The binder covered a largely helical surface on an RGS domain-containing protein from Rhizophagus clarus, where aliphatic and aromatic side chains lay alongside charged and polar ones. It was a nanobody of 118 residues, numbered here sequentially along its chain, as is the target. Every structure and outcome below was a computed prediction, and none came from an experiment.

Target sequence: MTSSSSVSFPVLVEVVQKYNTEGLIKFLRNEETLKEIHFNKTFFKRLYDEEIMGHLFLKLTRQEFREFRMKIRPALELEEFVENLSMYNNYEQVFLH

Starting nanobody: QVQLQESGGGLVQAGGSLRLSCAASGSINKFDVMGWYRQAPGKEREFVAAIGGFDVTVYADSVKGRFTISRDNAKNTVYLQMNSLKPEDTAVYYCAVIRFSRRIKTYWGQGTQVTVSS

The two are predicted to dock like this:
Amino acid sequence: MTSSSSVSFPVLVEVVQKYNTEGLIKFLRNEETLKEIHFNKTFFKRLYDEEIMGHLFLKLTRQEFREFRMKIRPALELEEFVENLSMYNNYEQVFLH
Amino acid sequence: QVQLQESGGGLVQAGGSLRLSCAASGSINKFDVMGWYRQAPGKEREFVAAIGGFDVTVYADSVKGRFTISRDNAKNTVYLQMNSLKPEDTAVYYCAVIRFSRRIKTYWGQGTQVTVSS
């Protein structure tokens, strides 16, 4: 647990939550830690067709990613990425109360 | 590595304006979030404003409508236009770059003092 990340994490989450679908897709394609997931065009098409924007994306789990035709391992890795973004914000709230 | 240099701080009367600049050197990803935090004496560092990819902006409630953040991607420079300054805006203002990774990485500037006299 690092206290220096606690002041930055809520800002980062709020920025991602404001991305529209195009911005979200470009963010995911640029994210270095997700390069090995090998997003396919079906996954991105689904995000576009369902108008998944940043705030909704951060609520998705492995089940939704599997429904987007992701294999089990990439879906778990993407879920972990989303949970890490959310966990720092929730962790700070829990431990500060 | 990213290095940050703030400028533009100073002494100003309440109601006045200042424009802060922060030049970033090193590798900057266009999806890095750039922003400003401030720390007043005896208080914790608090968020002020940030700008992310596609010029998405976020502001603390205490500065909305008075402060405007902007970025010049060609110069890797972020700006904070501060209008209608109040004595409670007095603080050291720190530029920050927040980078996505498996761990969040935040790069901090050295800070620039803003003093608003009543």

At the start, Phe31 in the binder's CDR1 rested on the target's Lys26, Phe27 and Asn30. CDR2 lay across target residues Glu14 to Lys26, making backbone hydrogen bonds to Lys18 and Tyr19. From CDR3, Phe100 and Ile104 met the target's Leu12 and nearby hydrophobic residues, while the framework reached its Val7 and Val11. Each candidate carried one or two swaps in the nanobody and was compared with the current lead, initially this design.

Alanine in place of Ser101, in CDR3, ranked about the same and was not kept. Serine had only grazed the target's Glu31 and Thr33, and alanine grazed Thr33, so the hydroxyl apparently contributed little.

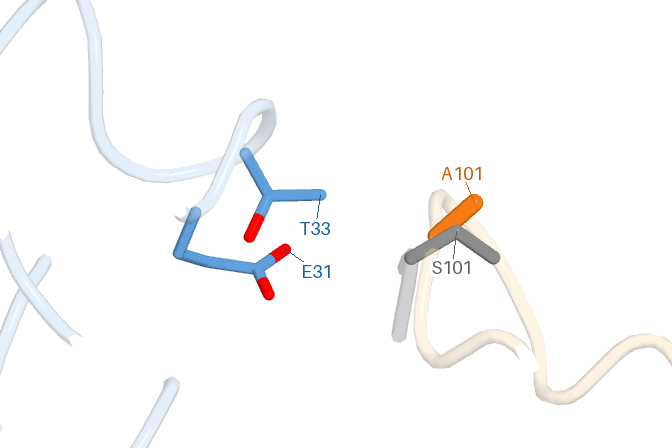
Alanine (new side chain, orange) in place of Ser101 (old side chain, gray), with the target's Glu31 and Thr33 in blue. Dashes in these pictures mark polar contacts in a single prediction; the discussion ignores those that don't recur across predictions.

With aspartate in place of Phe54, in CDR2, predicted affinity was higher. The ring had lain against the target's Gly23 and Lys26, whereas the carboxylate formed a salt bridge with Lys26. Pairing with the lysine's charge seemed to be worth more than covering it with a ring. This became the current lead.

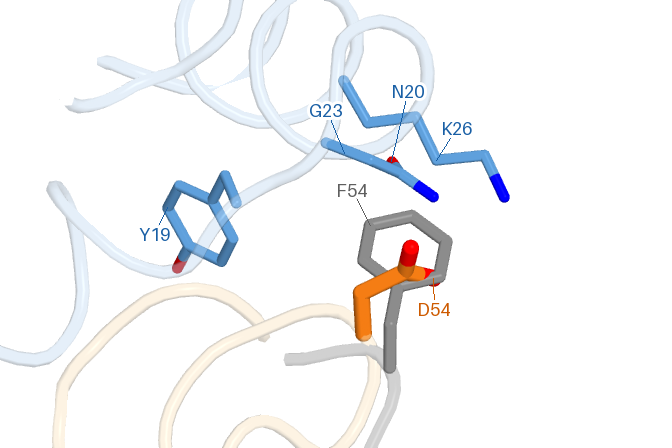
Aspartate in place of Phe54, beside the target's Tyr19, Gly23 and Lys26.

Serine in place of Gly53 together with threonine in place of Ile104 ranked far worse. The glycine's backbone had hydrogen-bonded to the target's Tyr19, and the isoleucine had nestled against its Phe9, Leu12 and Tyr88. The candidate had no reliable pose, leaving both crowding in CDR2 and lost hydrophobic contact in CDR3 as possible causes.

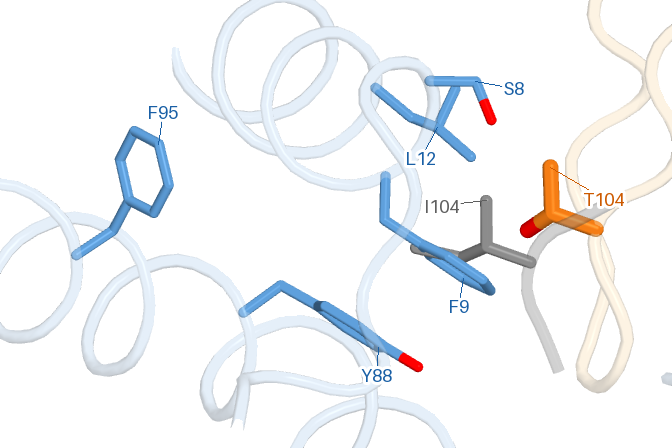
Threonine in place of Ile104, near the target's Phe9, Leu12 and Tyr88.

The modelled interaction got weaker with tyrosine in place of Asp54 and isoleucine in place of Arg102, in CDR3. Tyrosine could not preserve the salt bridge to the target's Lys26, while the arginine had merely brushed its Thr33 and Tyr88. The placement was uncertain, and neither swap could be blamed alone.

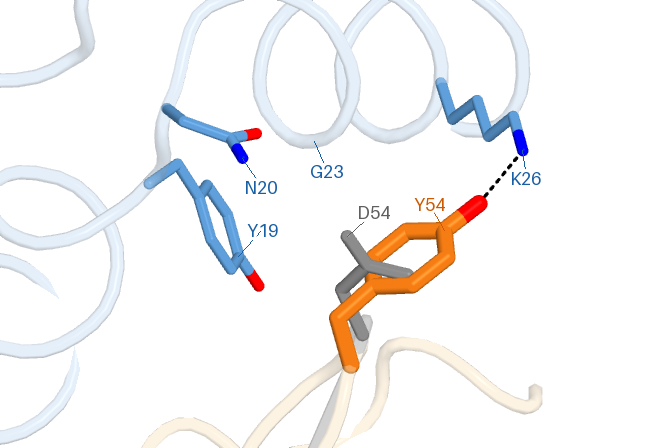
Tyrosine in place of Asp54, near the target's Gly23 and Lys26.

Serine in place of Lys30, in CDR1, plus isoleucine in place of Phe100 left predicted affinity about level. Neither residue at 30 held a steady contact. In a shifted pose, isoleucine kept the phenylalanine's contacts with the target's Leu12, Phe81 and Leu85 and exchanged Tyr88 for Glu31, suggesting that an aromatic ring was not essential there. The current lead stayed.

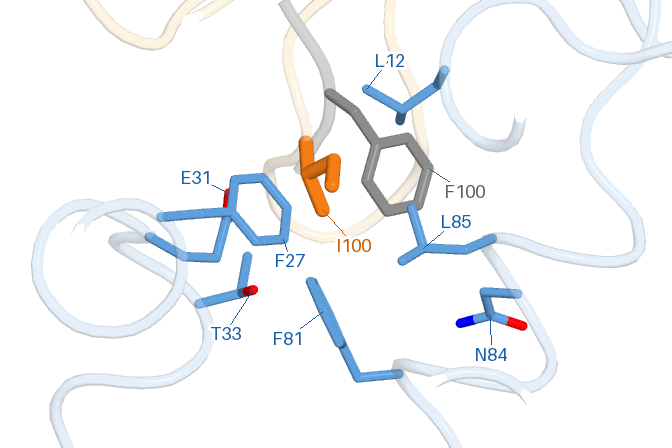
Isoleucine in place of Phe100, among the target's Leu12, Glu31, Phe81 and Leu85.

Asparagine in place of Asp54 with glycine in place of Ile104 also ranked about the same and was set aside. The salt bridge gave way to glancing contacts around the target's Lys26, and glycine only skimmed its Ser5 and Phe9, where isoleucine had covered Phe9, Leu12 and Tyr88. The contacts did not explain why these losses cost so little.

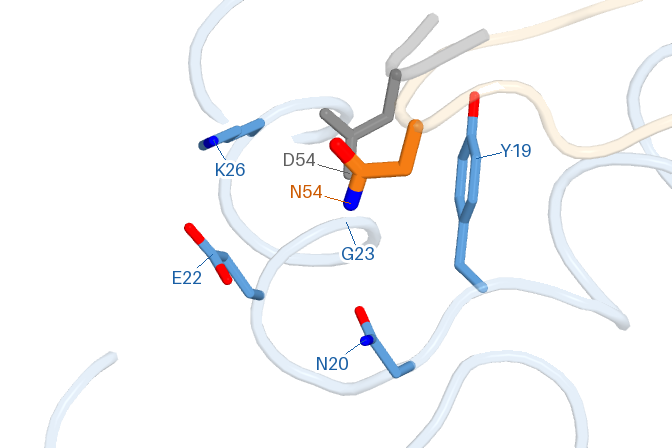
Asparagine in place of Asp54, with the target's Asn20, Glu22, Gly23 and Lys26.

A candidate with asparagine in place of Gly52, in CDR2, and valine in place of Thr106, in CDR3, was predicted to bind far more weakly. No dependable pose emerged. The glycine had lightly touched the target's Val15 and Tyr19, perhaps leaving little room for a side chain, and valine lacked the hydroxyl for threonine's hydrogen bond to the target's Ser8.

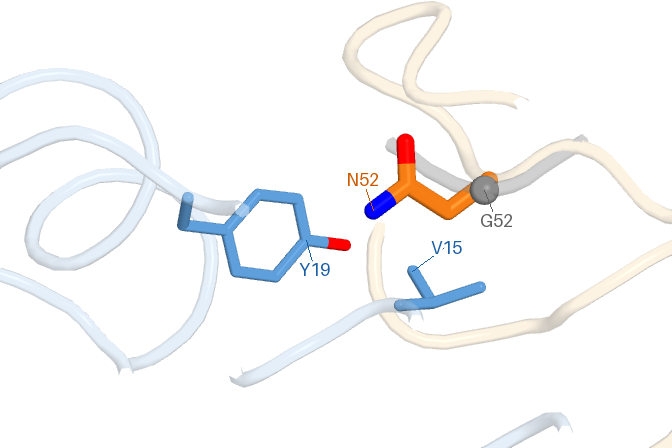
Asparagine in place of Gly52 near the target's Val15 and Tyr19, with the variant laid onto the earlier design's pose.

Lysine in place of Gly53 and leucine in place of Phe100 ranked far worse, with no trustworthy placement. Leucine kept the hydrophobic character suited to the target's Leu12, Phe81 and Leu85. Suspicion therefore fell more on the long, charged lysine at the backbone contact with the target's Tyr19, although the swaps were not separated.

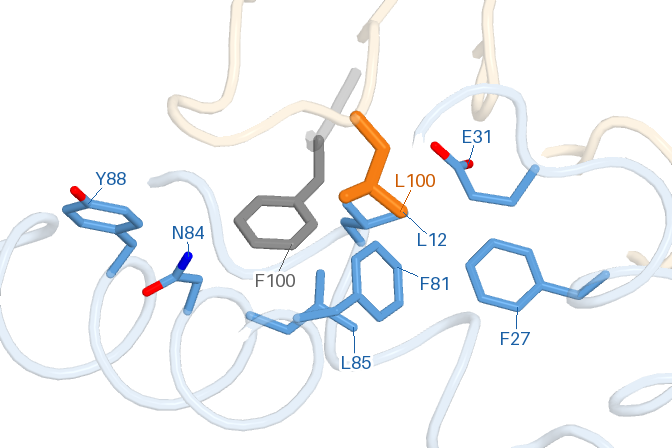
Leucine in place of Phe100, with the target's Leu12, Phe81, Leu85 and Tyr88.

Predicted affinity was far lower with leucine in place of Phe31 and tryptophan in place of Asp54. This removed both the ring that spanned the target's Tyr19, Lys26, Phe27 and Asn30 and the charge that paired with Lys26. Either loss could have mattered, and the binder found no convincing pose.

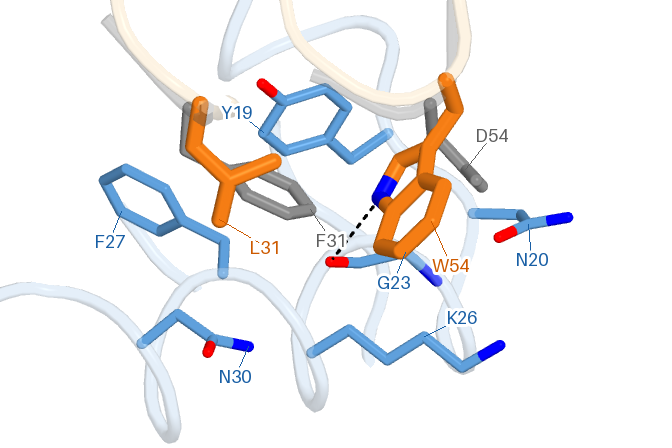
Leucine in place of Phe31 and tryptophan in place of Asp54, near the target's Tyr19, Lys26, Phe27 and Asn30.

Threonine in place of Lys30 combined with methionine in place of Gly53 ranked worse. Position 30 still made no lasting contact. Methionine lay on the target's Tyr19, Gly23, Lys26 and Phe27 instead of making glycine's backbone hydrogen bond. The binder's Trp108 gained the target's Val7, but Phe31 lost Lys26 and Phe27, and Val56 lost Val15. Methionine appeared to compete with Phe31 for the same surface.

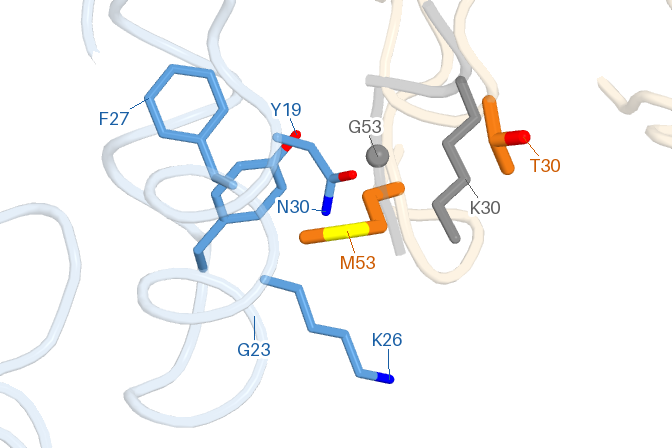
Methionine in place of Gly53 and threonine in place of Lys30, with the target's Tyr19, Lys26, Phe27 and Asn30.

Proline in place of Val58, in CDR2, made the modelled interaction far weaker. Valine had rested on the target's Glu14 and Lys18, and the candidate could not be placed with confidence. Proline restricts the backbone and lacks an amide hydrogen, so it may have distorted the strand running past those residues.

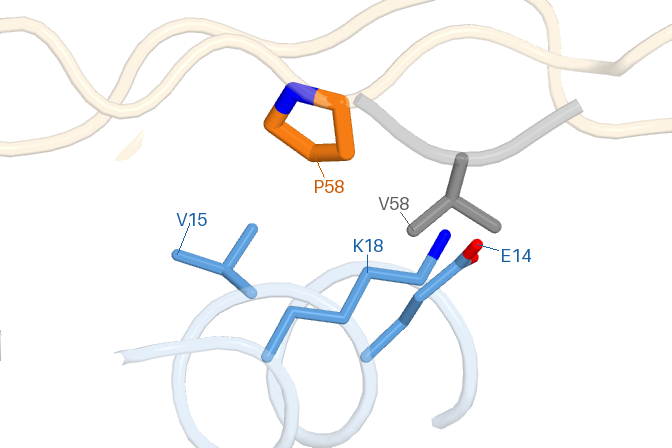
Proline in place of Val58, beside the target's Glu14, Val15 and Lys18.

With valine in place of Phe100 and isoleucine in place of Arg103, both in CDR3, the nanobody was predicted to bind far more tightly. Valine kept the target's Leu12 and Phe81, gave up Leu85 and Tyr88, and reached Phe27. Arginine had only brushed the target's Tyr88, and isoleucine had no steady partner.

The pose moved as well. In the framework, Tyr37 gained a hydrogen bond to the target's Asn90, Arg45 met its Val7 and Phe47 met its Phe9, while the binder's Ile98 left Ser8 and Val11, and Ile104 left Phe9. The smaller residue at 100 may have let the binder settle differently, but the credit belonged to the pair. This became the current lead.

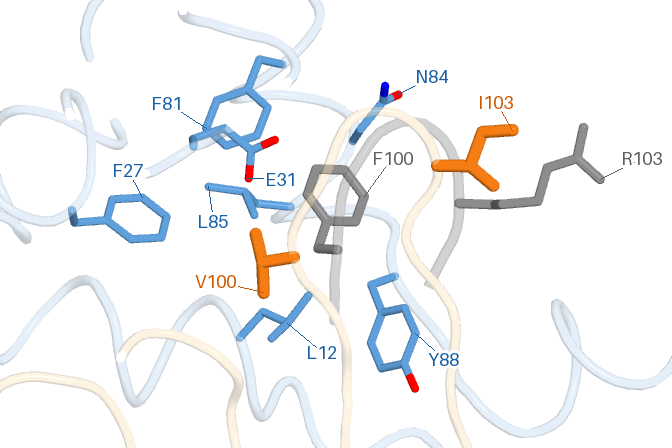
Valine in place of Phe100 and isoleucine in place of Arg103, with the target's Leu12, Phe27, Phe81 and Tyr88.

Serine in place of Phe31 alongside phenylalanine in place of Val58 ranked far worse and gave no reliable pose. Serine was probably too small to cover the target's Tyr19, Lys26, Phe27 and Asn30. A ring at 58 may also have been too bulky where valine had fitted against the target's Phe9, Glu14, Val15 and Lys18.

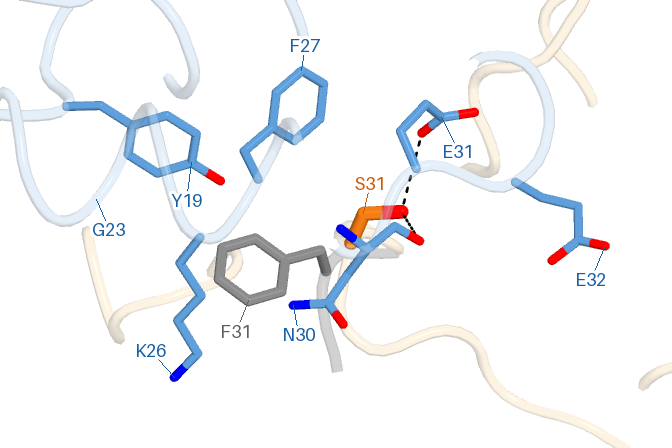
Serine in place of Phe31, near the target's Tyr19, Lys26, Phe27 and Asn30.

Serine in place of Asn29, in CDR1, left predicted affinity far lower. Asparagine had hydrogen-bonded to the target's Asn30, whereas the shorter serine held no contact. The pose shifted, with the binder's Tyr37 returning from Asn90 to the target's Val7 backbone and Ile98 returning to Ser8 and Val11. The asparagine thus seemed to help hold the newer orientation.

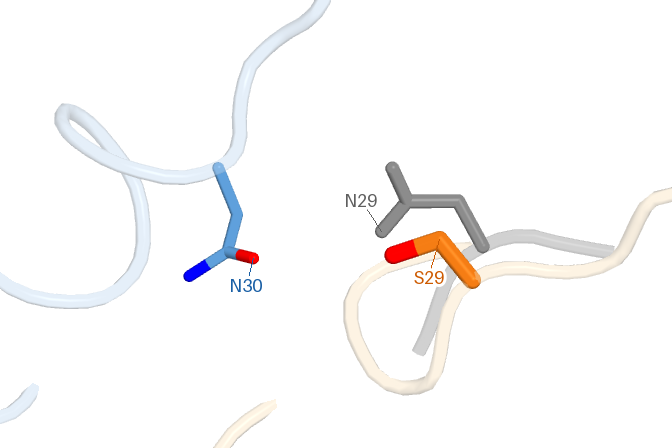
Serine in place of Asn29, beside the target's Asn30.

Aspartate in place of Ile104 ranked worse. Isoleucine had by now lain against the target's Leu12, Asn84, Leu85 and Tyr88, but aspartate only grazed its Glu32. The binder's Ile98 gained Val11, while Asn29, Val100 and Arg102 lost their respective contacts with Asn30, Phe27 and Thr33. Since glycine had been tolerated here in an earlier pairing, a charge beside this mostly hydrophobic patch may have mattered more than the lost bulk.

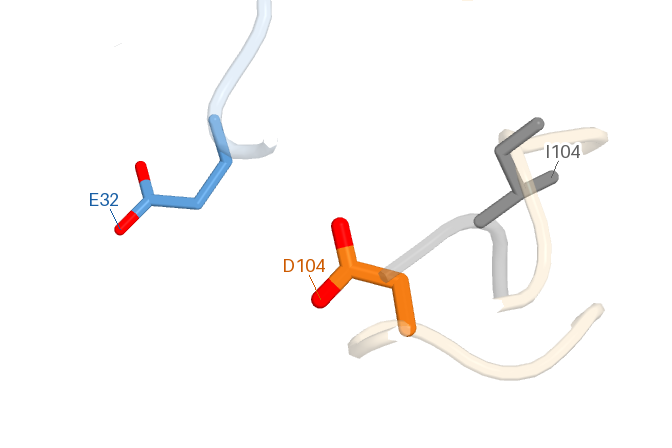
Aspartate in place of Ile104 near the target's Glu32, with the old binder laid onto the new pose.

The modelled interaction became far weaker with tryptophan in place of Asp54 and histidine in place of Ser101. In the current lead, aspartate only lightly touched the target's Gly23 and Lys26, and serine its Glu31 and Thr33. Such slight contacts did not explain the drop. The larger rings may not have fitted, but no secure pose was available to show it.

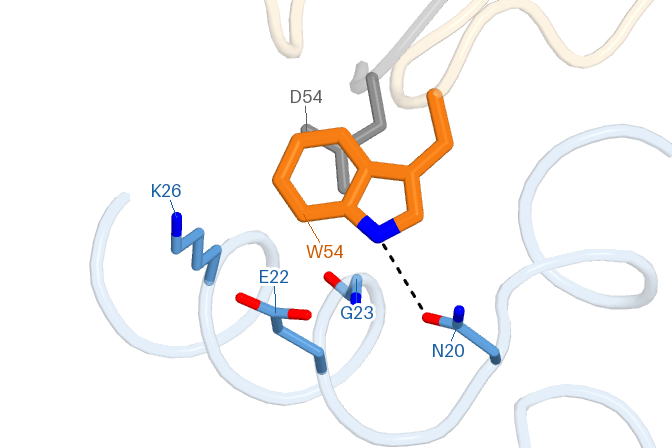
Tryptophan in place of Asp54, near the target's Glu22, Gly23 and Lys26.

Proline in place of Lys30 with glycine in place of Ser101 ranked better and became the current lead. Proline brushed the target's Asn30, where lysine had made no steady contact, and glycine added Phe81 to serine's light contacts with Glu31 and Thr33. The binder's Arg102 gained a backbone hydrogen bond to the target's Asn84, while the earlier links from Asn29 to Asn30, Tyr37 to Asn90 and Arg45 to Val7 loosened or disappeared. A stiffer CDR1 or a more pliable CDR3 could have been responsible.

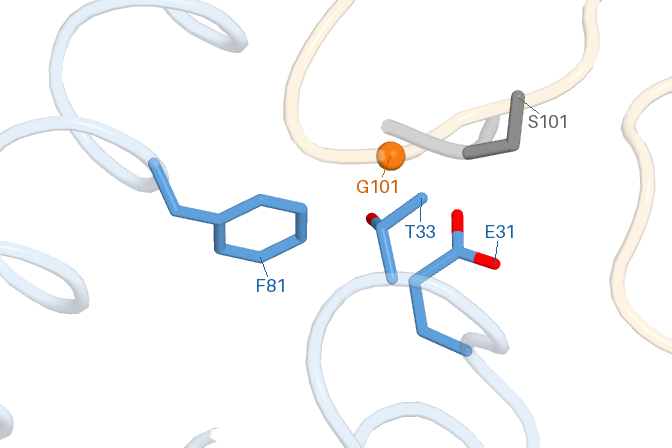
Glycine in place of Ser101, with the target's Glu31, Thr33 and Phe81.

That candidate was the best overall and ranked far better than the start, carrying Pro30, Asp54, Val100, Gly101 and Ile103. Its interface was predicted with moderate confidence. In the finished model, Asp54 paired with the target's Lys26, and Asn29 did make a hydrogen bond to the target's Asn30, through that residue's backbone.

Final nanobody: QVQLQESGGGLVQAGGSLRLSCAASGSINPFDVMGWYRQAPGKEREFVAAIGGDDVTVYADSVKGRFTISRDNAKNTVYLQMNSLKPEDTAVYYCAVIRVGRIIKTYWGQGTQVTVSS

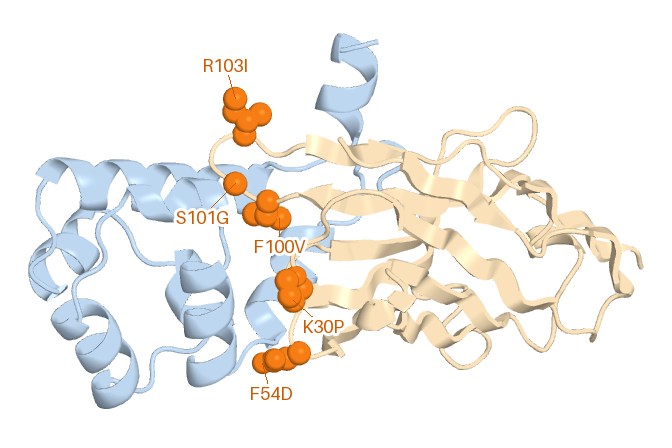
The whole final complex, with the target in pale blue, the binder in pale orange and side chains that differ from the start as orange spheres.

On this target, the predictions favored compact hydrophobic side chains in CDR3, with Val100 on the target's Leu12, Phe27 and Phe81, Ile104 on its Leu12, Asn84 and Tyr88, and a small residue at 101. In CDR1 they favored an aromatic Phe31 over the target's Tyr19, Lys26 and Phe27, and an amide at 29 to reach its Asn30. In CDR2 they favored aspartate at 54 facing Lys26, glycines at 52 and 53 near Tyr19, and valine at 58 along the helix bearing Glu14 and Lys18.

The clearest things to avoid, each tested alone, were serine at 29, proline at 58 and aspartate at 104. The predictions also disfavored side chains at 52 or 53, large rings at 54 and smaller residues at 31, though that evidence came mostly from paired swaps.